# Fitting a minibinder to a glycosyl transferase N-terminal domain protein

The binder covers a largely helical surface, mostly nonpolar with polar edges, on a glycosyl transferase family 3 N-terminal domain-containing protein from a Planctomycetaceae bacterium. All structures and binding effects here are computed, and none is measured.

Target: MSLESPDKSTEGKENMSEKLDPGKLTPETLALLLTNAGQRLITAEQVRYIAEQGNLLSVDDTINLIQYTAFLAQEANEGKPNE

Starting 94-residue binder: MEEEEEFDDAFLKNVFKDIQRAAREFLEEEEEEEEEEEEIEEIIEILAIAVTRLKKYLKKSKKISEQLYQLYIAARIIIKLLLLFLKKKKKKKQ

This is the structural model for those sequences.
């Protein structure tokens, strides 16, 4: 078992100091949050796809939850029907 | 809140607009250290009303996009985070 892999992720702990920093969520963590808060599985691939559509991924492969939500609301508000 | 047609497209667009605005105001939180407790409470209220209305729509809708479902869930998470943020601000004030 490698130790936590390590590296710069400890940086977020000092500033925001939580395991869960809503301003810096990987697609995997955001998908887990959405799955746990809801009733359906939401995959990291679905999250990454949406984040790429809105250019929401930072260079460290993280997403701000609030920007993600605002993008979803913007898409819904533009009236582009998915169906 | 006073005027809400419940199922129109205009109604849903207001819900989405309120969520988007609340998210933007929270992202700008640094300047609001003075009075933001009341503004954060208003943001929470707006989101809670919007989420309740979205939930009703989702229960009646026969087809629900993944993005709309995720919006509902994400907005609920944001409400919880704002409540925690407000609690931390009150503690810091003490």
């Amino acid at each position: 078992m490698s130790l936590e892999s390590p590296d710069k992720s400890t940086e977020g702990k000092e500033n925001m100091s939580e395991k869960l920093d809503p301003g810096k969520l990987t697609p995997e963590t955001l998908a887990l949050l959405l799955t746990n808060a809801g009733q359906r599985l939401i995959t990291a691939e679905q999250v990454r796809y949406i984040a790429e559509q809105g250019n929401l991924l930072s260079v460290d492969d993280t997403i701000n939850l609030i920007q993600y939500t605002a993008f979803l609301a913007q898409e819904a508000n533009e009236g582009k029907p998915n169906e | 809140m006073e005027e809400e047609e419940e199922f129109d497209d205009a109604f849903l667009k207001n819900v989405f607009k309120d969520i988007q605005r609340a998210a933007r105001e929270f992202l700008e939180e640094e300047e609001e250290e003075e009075e933001e407790e009341e503004e954060i409470e208003e943001i929470i209220e707006i989101l809670a009303i919007a989420v309740t209305r979205l939930k009703k729509y989702l229960k009646k809708s026969k087809k629900i996009s993944e993005q709309l479902y995720q919006l509902y869930i994400a907005a609920r998470i944001i409400i919880k985070l704002l409540l925690l943020f407000l609690k931390k601000k009150k503690k810091k004030k003490q």

Each trial is compared with the reference, the best design so far. Swapped residues are always the binder's, and the residues they touch are the target's.

## Helix 1 and its neighbours on helix 3

Q: Trial 1 is Phe16→Tyr + Ile19→Leu + Phe26→His. On binder helix 1, Phe16 covers target Ala73, Ala76 and Asn77, Ile19 meets Ala73, and Phe26 meets Ile66. Is this expected to enhance or reduce affinity?

A: Expected to reduce it. Leu19 moves to Thr69 and Ala70, Tyr16 only grazes the target, and His26 leaves Ile66. The more polar rings probably suit this nonpolar face less well.

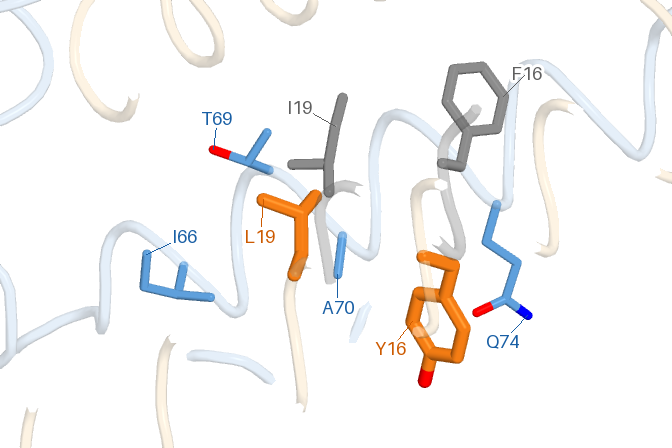
Phe16→Tyr and Ile19→Leu overlaid near target Ile66, Thr69, Ala70 and Gln74, with old side chains gray, new ones orange and target residues blue. Each close-up shows one of several predicted models, with close polar atoms joined by dashes; only those that persist from model to model count as bonds in the text.

Q: Trial 2 is Lys13→Glu + Phe16→Trp + Ile78→Thr. Lys13 meets target Asn77, and Ile78, on helix 3, rests against Leu65, Ile66 and Thr69. True or false: the variant is predicted to bind less tightly.

A: True, far less tightly. Trp16 keeps only Ala73, and Glu13 hardly reaches Asn77. Thr78 hydrogen-bonds to Thr69, but that may poorly repay the lost nonpolar surface.

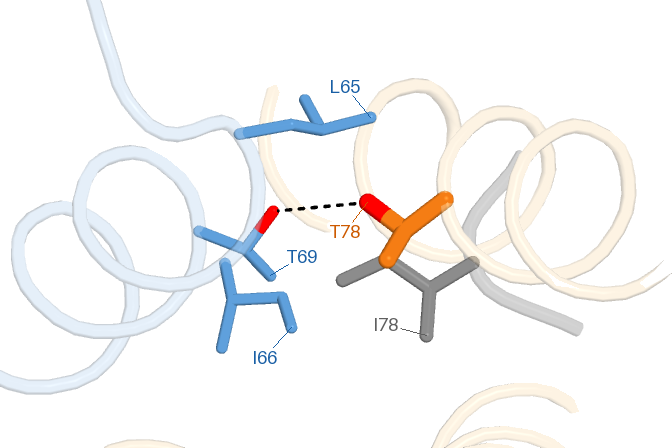
Ile78→Thr beside target Leu65, Ile66 and Thr69.

Q: Trial 3 is Gln20→Asp + Ala23→Tyr + Leu71→Val + Ala74→Leu. Gln20 and Ala23 skim the target around Ala70, Leu71 contacts Leu72 and Ala73, and Ala74 faces Thr69. Does the model favour or disfavour this set?

A: It strongly disfavours it. Val71 keeps its partners, while Leu74 adds Leu34 and Tyr68, and the binder shifts. Leucine may overfill a space suited to alanine.

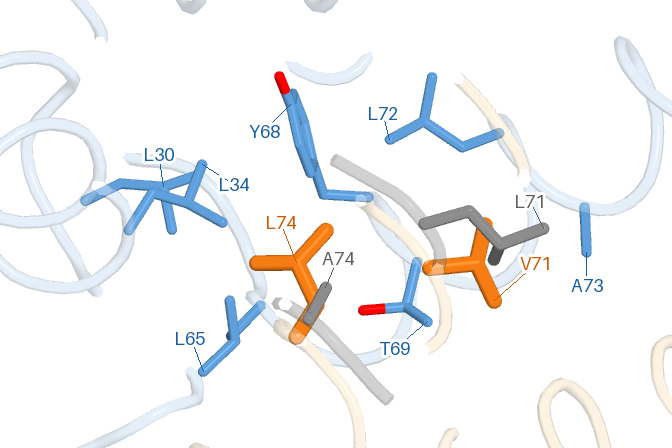
Ala74→Leu and Leu71→Val among target Leu34, Tyr68, Thr69, Leu72 and Ala73.

Q: Trial 4 is Lys13→His + Ala23→Tyr + Lys63→His + Leu71→Ile. Lys63, in a binder loop, touches target Glu83. Is this bad news for predicted binding?

A: No, it is roughly neutral. Ile71 preserves the Leu72 and Ala73 contacts, and Tyr23 hydrogen-bonds to target Gln67. Both histidines largely let go, suggesting that the lysine contacts matter little.

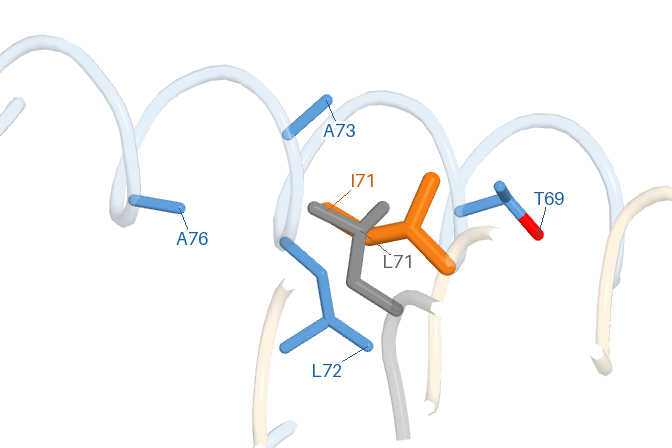
Leu71→Ile beside target Leu72 and Ala73.

Q: Trial 5 is Lys13→Leu + Ala23→Phe + Leu71→Ser, at positions near target Asn77, Ile66 and Leu72 respectively. How does the modelled interaction change?

A: It is diminished. Leu13 finds Gln74 and Phe23 finds Ile66, but Ser71 loses Ala73 and the binder repositions. Small, polar serine probably fills leucine's place poorly.

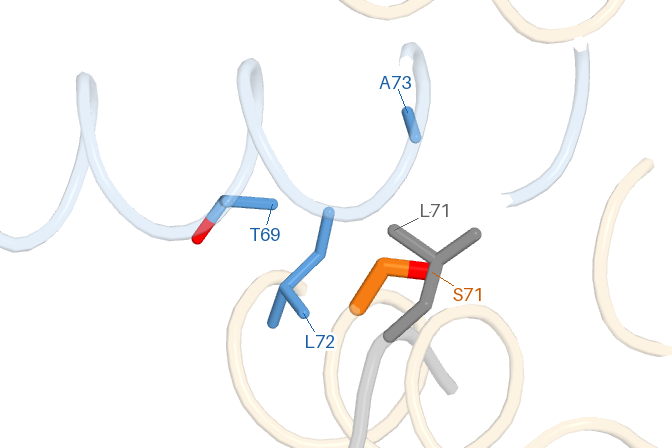
Leu71→Ser near target Thr69, Leu72 and Ala73.

## The Arg40 edge and the central helical face

Q: Trial 6 is Ile19→Leu + Glu66→Phe + Tyr69→Ala + Lys88→Glu. Glu66 hydrogen-bonds to target Gln46. Tyr69 lies against Arg40 and Ile42 and bonds to the backbone of Gln39 and Arg40, while Lys88 is free. Statement: predicted recognition would be impaired. True?

A: True, severely. Phe66 meets Ile42 and Gln46, but Ala69 scarcely reaches Arg40 and Leu19 disengages. Removing both anchors at this polar edge together may be the cost.

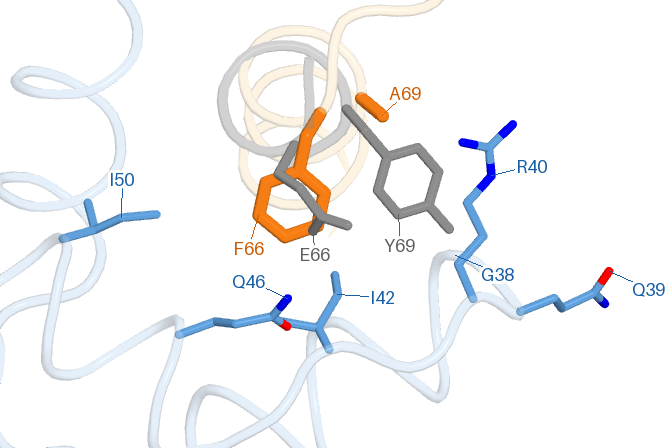
Glu66→Phe and Tyr69→Ala near target Arg40, Ile42 and Gln46.

Q: Trial 7 is Phe16→Trp + Ala23→Asp + Leu71→His + Ala75→Leu. Phe16 and Leu71 share target Ala73, and Ala75 brushes Thr69. Should affinity rise or fall?

A: It is expected to fall sharply. The binder cannot be placed reliably, so its contacts are unknown. Polar groups and extra bulk on a close-fitting nonpolar face are plausible causes.

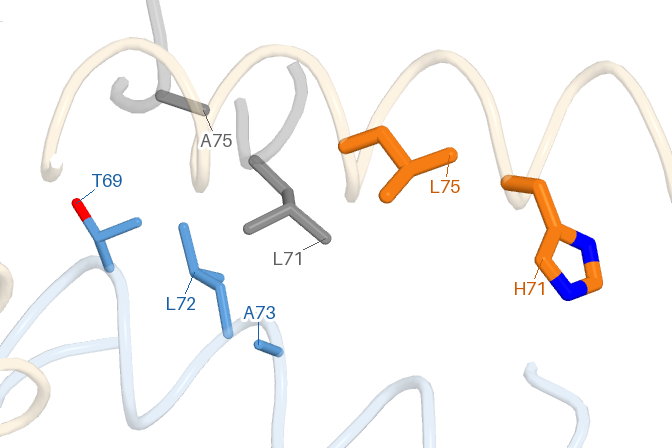
Leu71→His and Ala75→Leu laid onto the reference pose near target Thr69, Leu72 and Ala73.

Q: Trial 8 is Phe16→Lys + Ile19→Val + Ser65→Met + Leu81→Tyr. Phe16 and Ile19 flank target Ala73, Ser65 grazes Asn82, and Leu81 meets Pro22. True or false: predicted binding loosens.

A: True, greatly, and no trustworthy arrangement emerges. Lysine's charge may be unwelcome over the target's alanines, though any of these swaps could contribute.

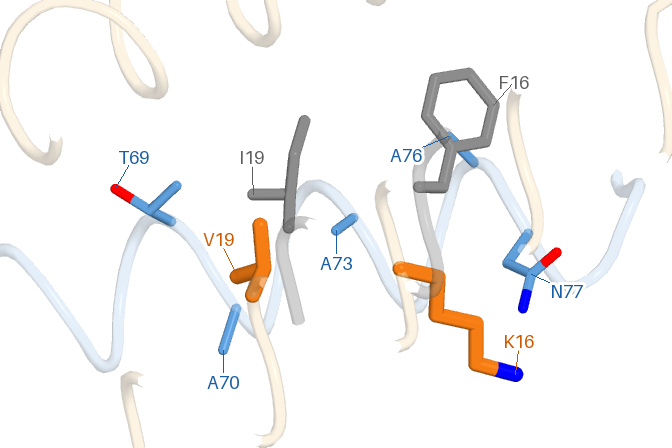
Phe16→Lys and Ile19→Val laid onto the reference pose near target Ala73, Ala76 and Asn77.

Q: Trial 9 is Lys13→Gln + Ile64→Tyr + Arg76→Lys. Ile64 has no lasting partner, and Arg76 hydrogen-bonds to the backbone of target Ala37. Does this favour or disfavour predicted binding?

A: Neither. Lys76 loses that bond and Gln13 drifts from Asn77, while Tyr64 gains a hydrogen bond to Arg40. These edge changes may cancel, or each may count for little.

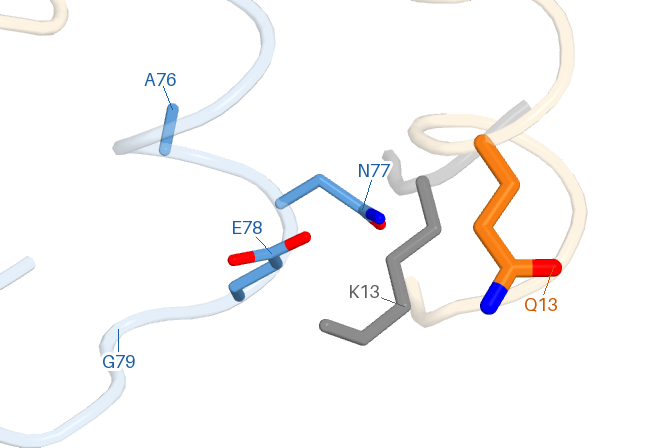
Lys13→Gln near target Ala76 and Asn77.

Q: Trial 10 is Gln70→Met + Ala74→Pro + Arg76→Tyr. Gln70 touches target Ile42 and hydrogen-bonds to Tyr68, Ala74 faces Thr69, and Arg76 holds Ala37. Is modelled binding in trouble?

A: Yes, it suffers badly. Both hydrogen bonds disappear, and Pro74 trades Thr69 for Leu34 and Tyr68. Proline lacks a backbone NH and probably strains the middle of helix 3.

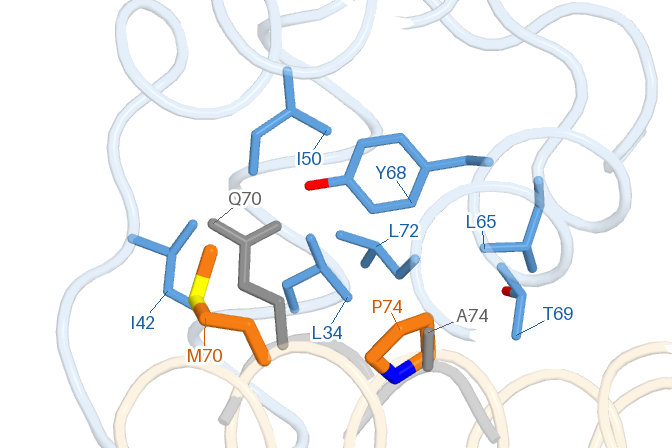
Gln70→Met and Ala74→Pro among target Leu34, Ile42, Tyr68 and Thr69.

## Nonpolar contacts along helix 3

Q: Trial 11 is Phe16→Trp + Gln67→Met + Ile77→Met. Gln67 contacts target Ile50 and Leu72, and Ile77 nestles among Leu33, Leu34, Ala37 and Leu65. What happens to the computed interaction?

A: It weakens. Both methionines keep the old partners, Met67 adds Glu75, and Trp16 slides from Ala76 and Asn77 toward Ala70 and Gln74. The contacts do not explain the decline, though every variant with Trp16 has lost ground.

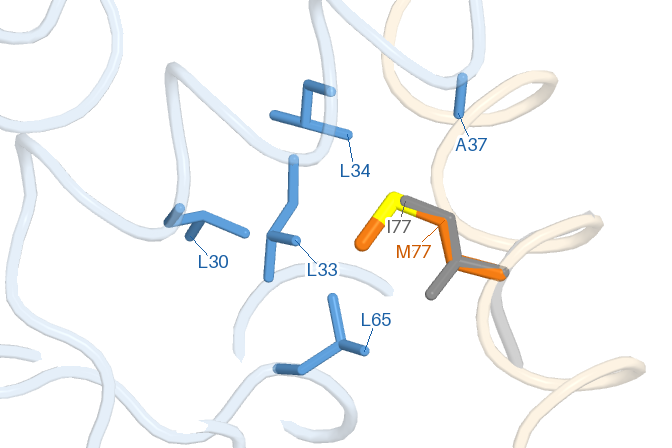
Ile77→Met among target Leu33, Leu34, Ala37 and Leu65.

Q: Trial 12 is Lys13→Arg + Ala23→Phe + Leu81→Phe, at positions beside target Asn77, Ala70 and Pro22 respectively. Statement: the model would show impaired recognition. True?

A: Not true; predicted recognition stays about steady. Phe23 covers Ile66, Thr69 and Ala70, and Phe81 adds target Leu20 and Leu65. There seems to be room for rings here, without a clear reward.

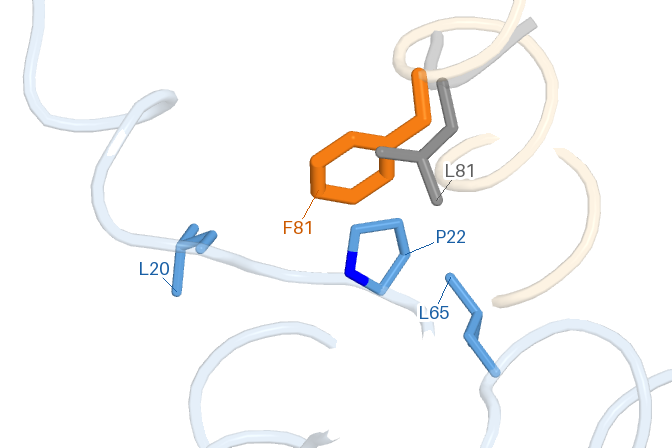
Leu81→Phe overlaid near target Leu20, Pro22 and Leu65.

Q: Trial 13 is Glu33→Lys + Lys63→Tyr + Ile73→Ala + Ile77→Leu. Glu33 is free, Lys63 meets target Glu83, and Ile73 covers Leu34, Ala37 and Gly38 beside Ile77. Is affinity expected to go up or down?

A: Expected to do neither. Ala73 of the binder keeps only Leu34, and Leu77 retains Leu33, Leu34 and Leu65. Covering the target's leucines may matter more than reaching Ala37.

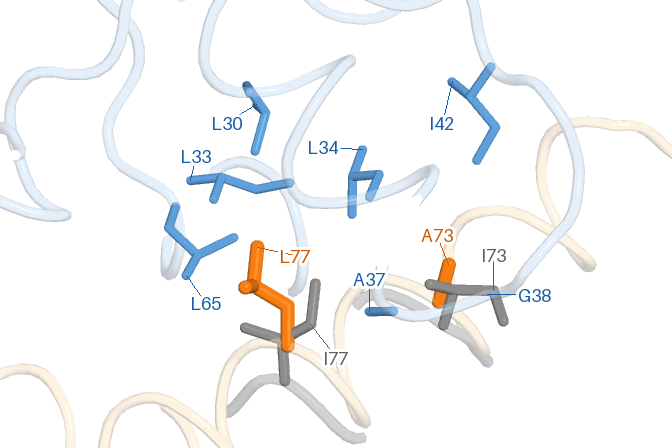
Ile77→Leu and Ile73→Ala near target Leu33, Leu34, Ala37 and Leu65.

Q: Trial 14 is Lys17→Tyr + Tyr69→Gln + Gln70→Phe + Leu71→Phe. Lys17 brushes target Asn77, while the others hold Arg40, Tyr68 and Leu72 respectively. True or false: the modelled grip is weaker.

A: True, much weaker, with no dependable placement. Adjacent rings at 70 and 71 may crowd the interface, and Phe70 cannot make glutamine's hydrogen bond.

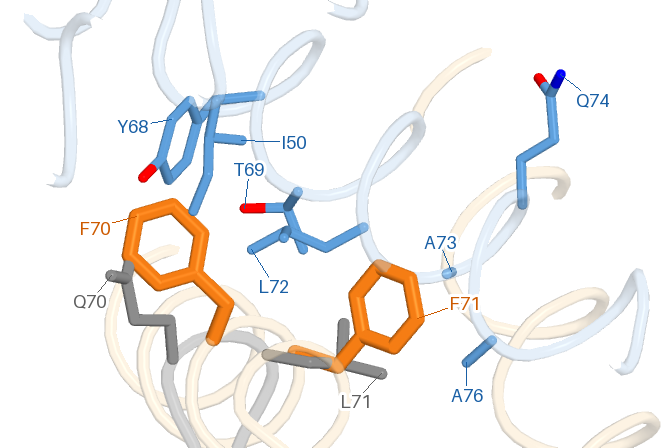
Leu71→Phe and Gln70→Phe laid onto the reference pose near target Tyr68, Leu72 and Ala73.

Q: Trial 15 is Phe16→Gln + Phe26→Leu + Leu71→Gly + Ala75→Lys. The old residues lie by target Ala73, Ile66, Leu72 and Thr69 respectively. Do the predictions favour this set?

A: They heavily disfavour it, and the binder's position is uncertain. Gln16 and Gly71 remove nonpolar bulk, and glycine may also loosen helix 3.

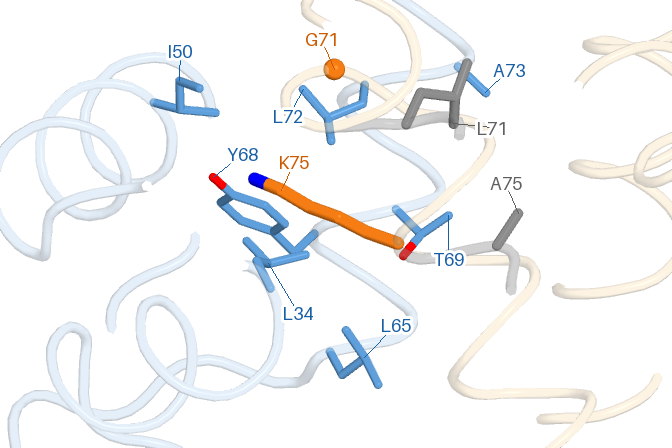
Leu71→Gly and Ala75→Lys laid onto the reference pose near target Thr69, Leu72 and Ala73.

## Around the start of helix 3

Q: Trial 16 is Glu66→Asp + Tyr69→Gln + Ala75→Ser + Leu81→Met. Glu66 and Tyr69 bond to target Gln46 and the Arg40 loop, Ala75 skims Thr69, and Leu81 meets Pro22. Is this bad news in the model?

A: No, it is about neutral. Gln69 nearly lets go, but Asp66 forms a salt bridge with Arg40 and Met81 adds Leu65. These gains may compensate, and tyrosine's hydrogen bonds appear dispensable.

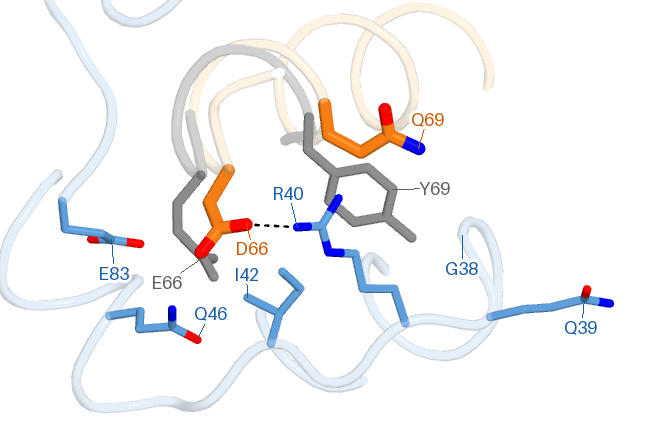
Tyr69→Gln and Glu66→Asp near target Arg40, Ile42 and Gln46.

Q: Trial 17 is Phe26→Leu + Ser65→Pro + Gln67→Ile + Gln94→Asn. Phe26 meets target Ile66, Ser65 grazes Asn82, Gln67 contacts Ile50 and Leu72, and Gln94 is free. How is the predicted interaction altered?

A: It is enhanced, and this variant becomes the reference. Leu26 keeps Ile66, Pro65 meets Pro81, and Ile67 adds Ala76. Isoleucine plausibly suits this nonpolar patch, and proline may stiffen the loop before helix 3. Binder Glu66 also pairs with Arg40, but it did so in several losing trials too.

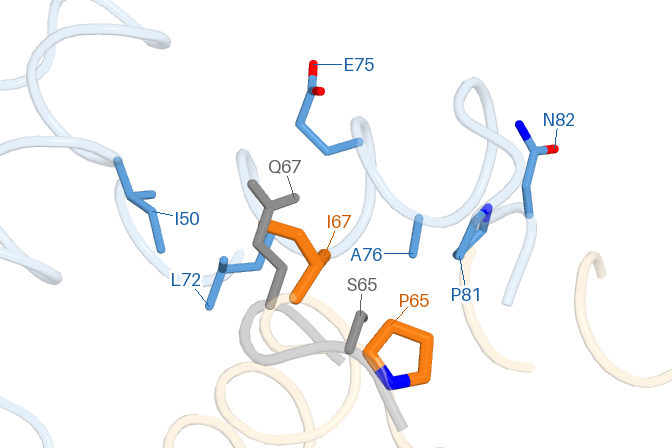
Gln67→Ile and Ser65→Pro near target Ile50, Leu72, Ala76 and Pro81.

Q: Trial 18 is Gln20→Leu + Tyr69→Phe + Lys92→Ala. Gln20 now touches target Gln74, Tyr69 lies against Arg40 and Ile42 with its backbone-directed bonds, and Lys92 is free. Statement: computed recognition would be impaired. True?

A: Not true; it is predicted to improve, and these swaps are kept. Phe69 gives up the hydrogen bonds but covers Gly38, Arg40 and Ile42, while Leu20 settles against Ala70. Added nonpolar contact is a likely reason, although no swap is tested alone.

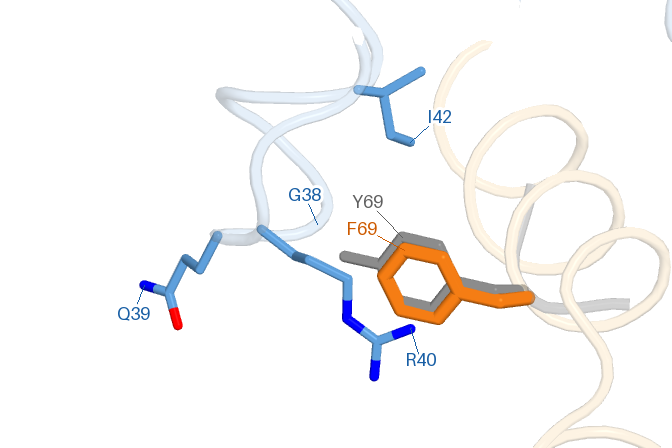
Tyr69→Phe beside target Gly38, Arg40 and Ile42.

## What this target wants

The best design carries the swaps of trials 17 and 18. It is predicted to bind far better than the start, with a confidently modelled interface.

Final binder: MEEEEEFDDAFLKNVFKDILRAARELLEEEEEEEEEEEEIEEIIEILAIAVTRLKKYLKKSKKIPEILFQLYIAARIIIKLLLLFLKKKKKAKN

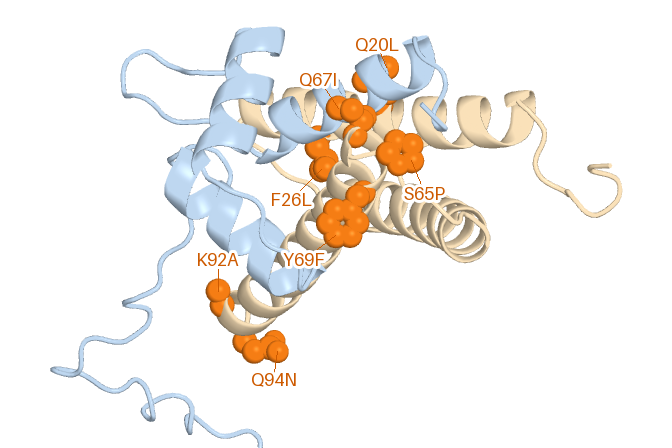
The final complex, with the target pale blue, the binder pale orange and side chains that differ from the start as orange spheres.

The predictions favour two largely nonpolar helical faces, though combined swaps make each preference an inference. On binder helix 1, they favour Phe16 by target Ala76 and Asn77, and aliphatic residues at 19, 20 and 26 along Ala73, Ala70 and Ile66.

On helix 3, they favour Ile67 and a leucine or isoleucine at 71 against target Leu72, Phe69 over Arg40 and Ile42, and Gln70 bonded to Tyr68. Binder position 74 is best left as alanine, with aliphatic side chains at 77 and 78 over the target's Leu33, Leu34, Leu65 and Ile66. Binder positions 13, 63, 73 and 81 tolerate more variety.

The predictions argue against replacing Phe16, against polar, tiny or aromatic residues at 71, and against bulk or proline at 74. Extra contacts alone do not guarantee better predicted binding.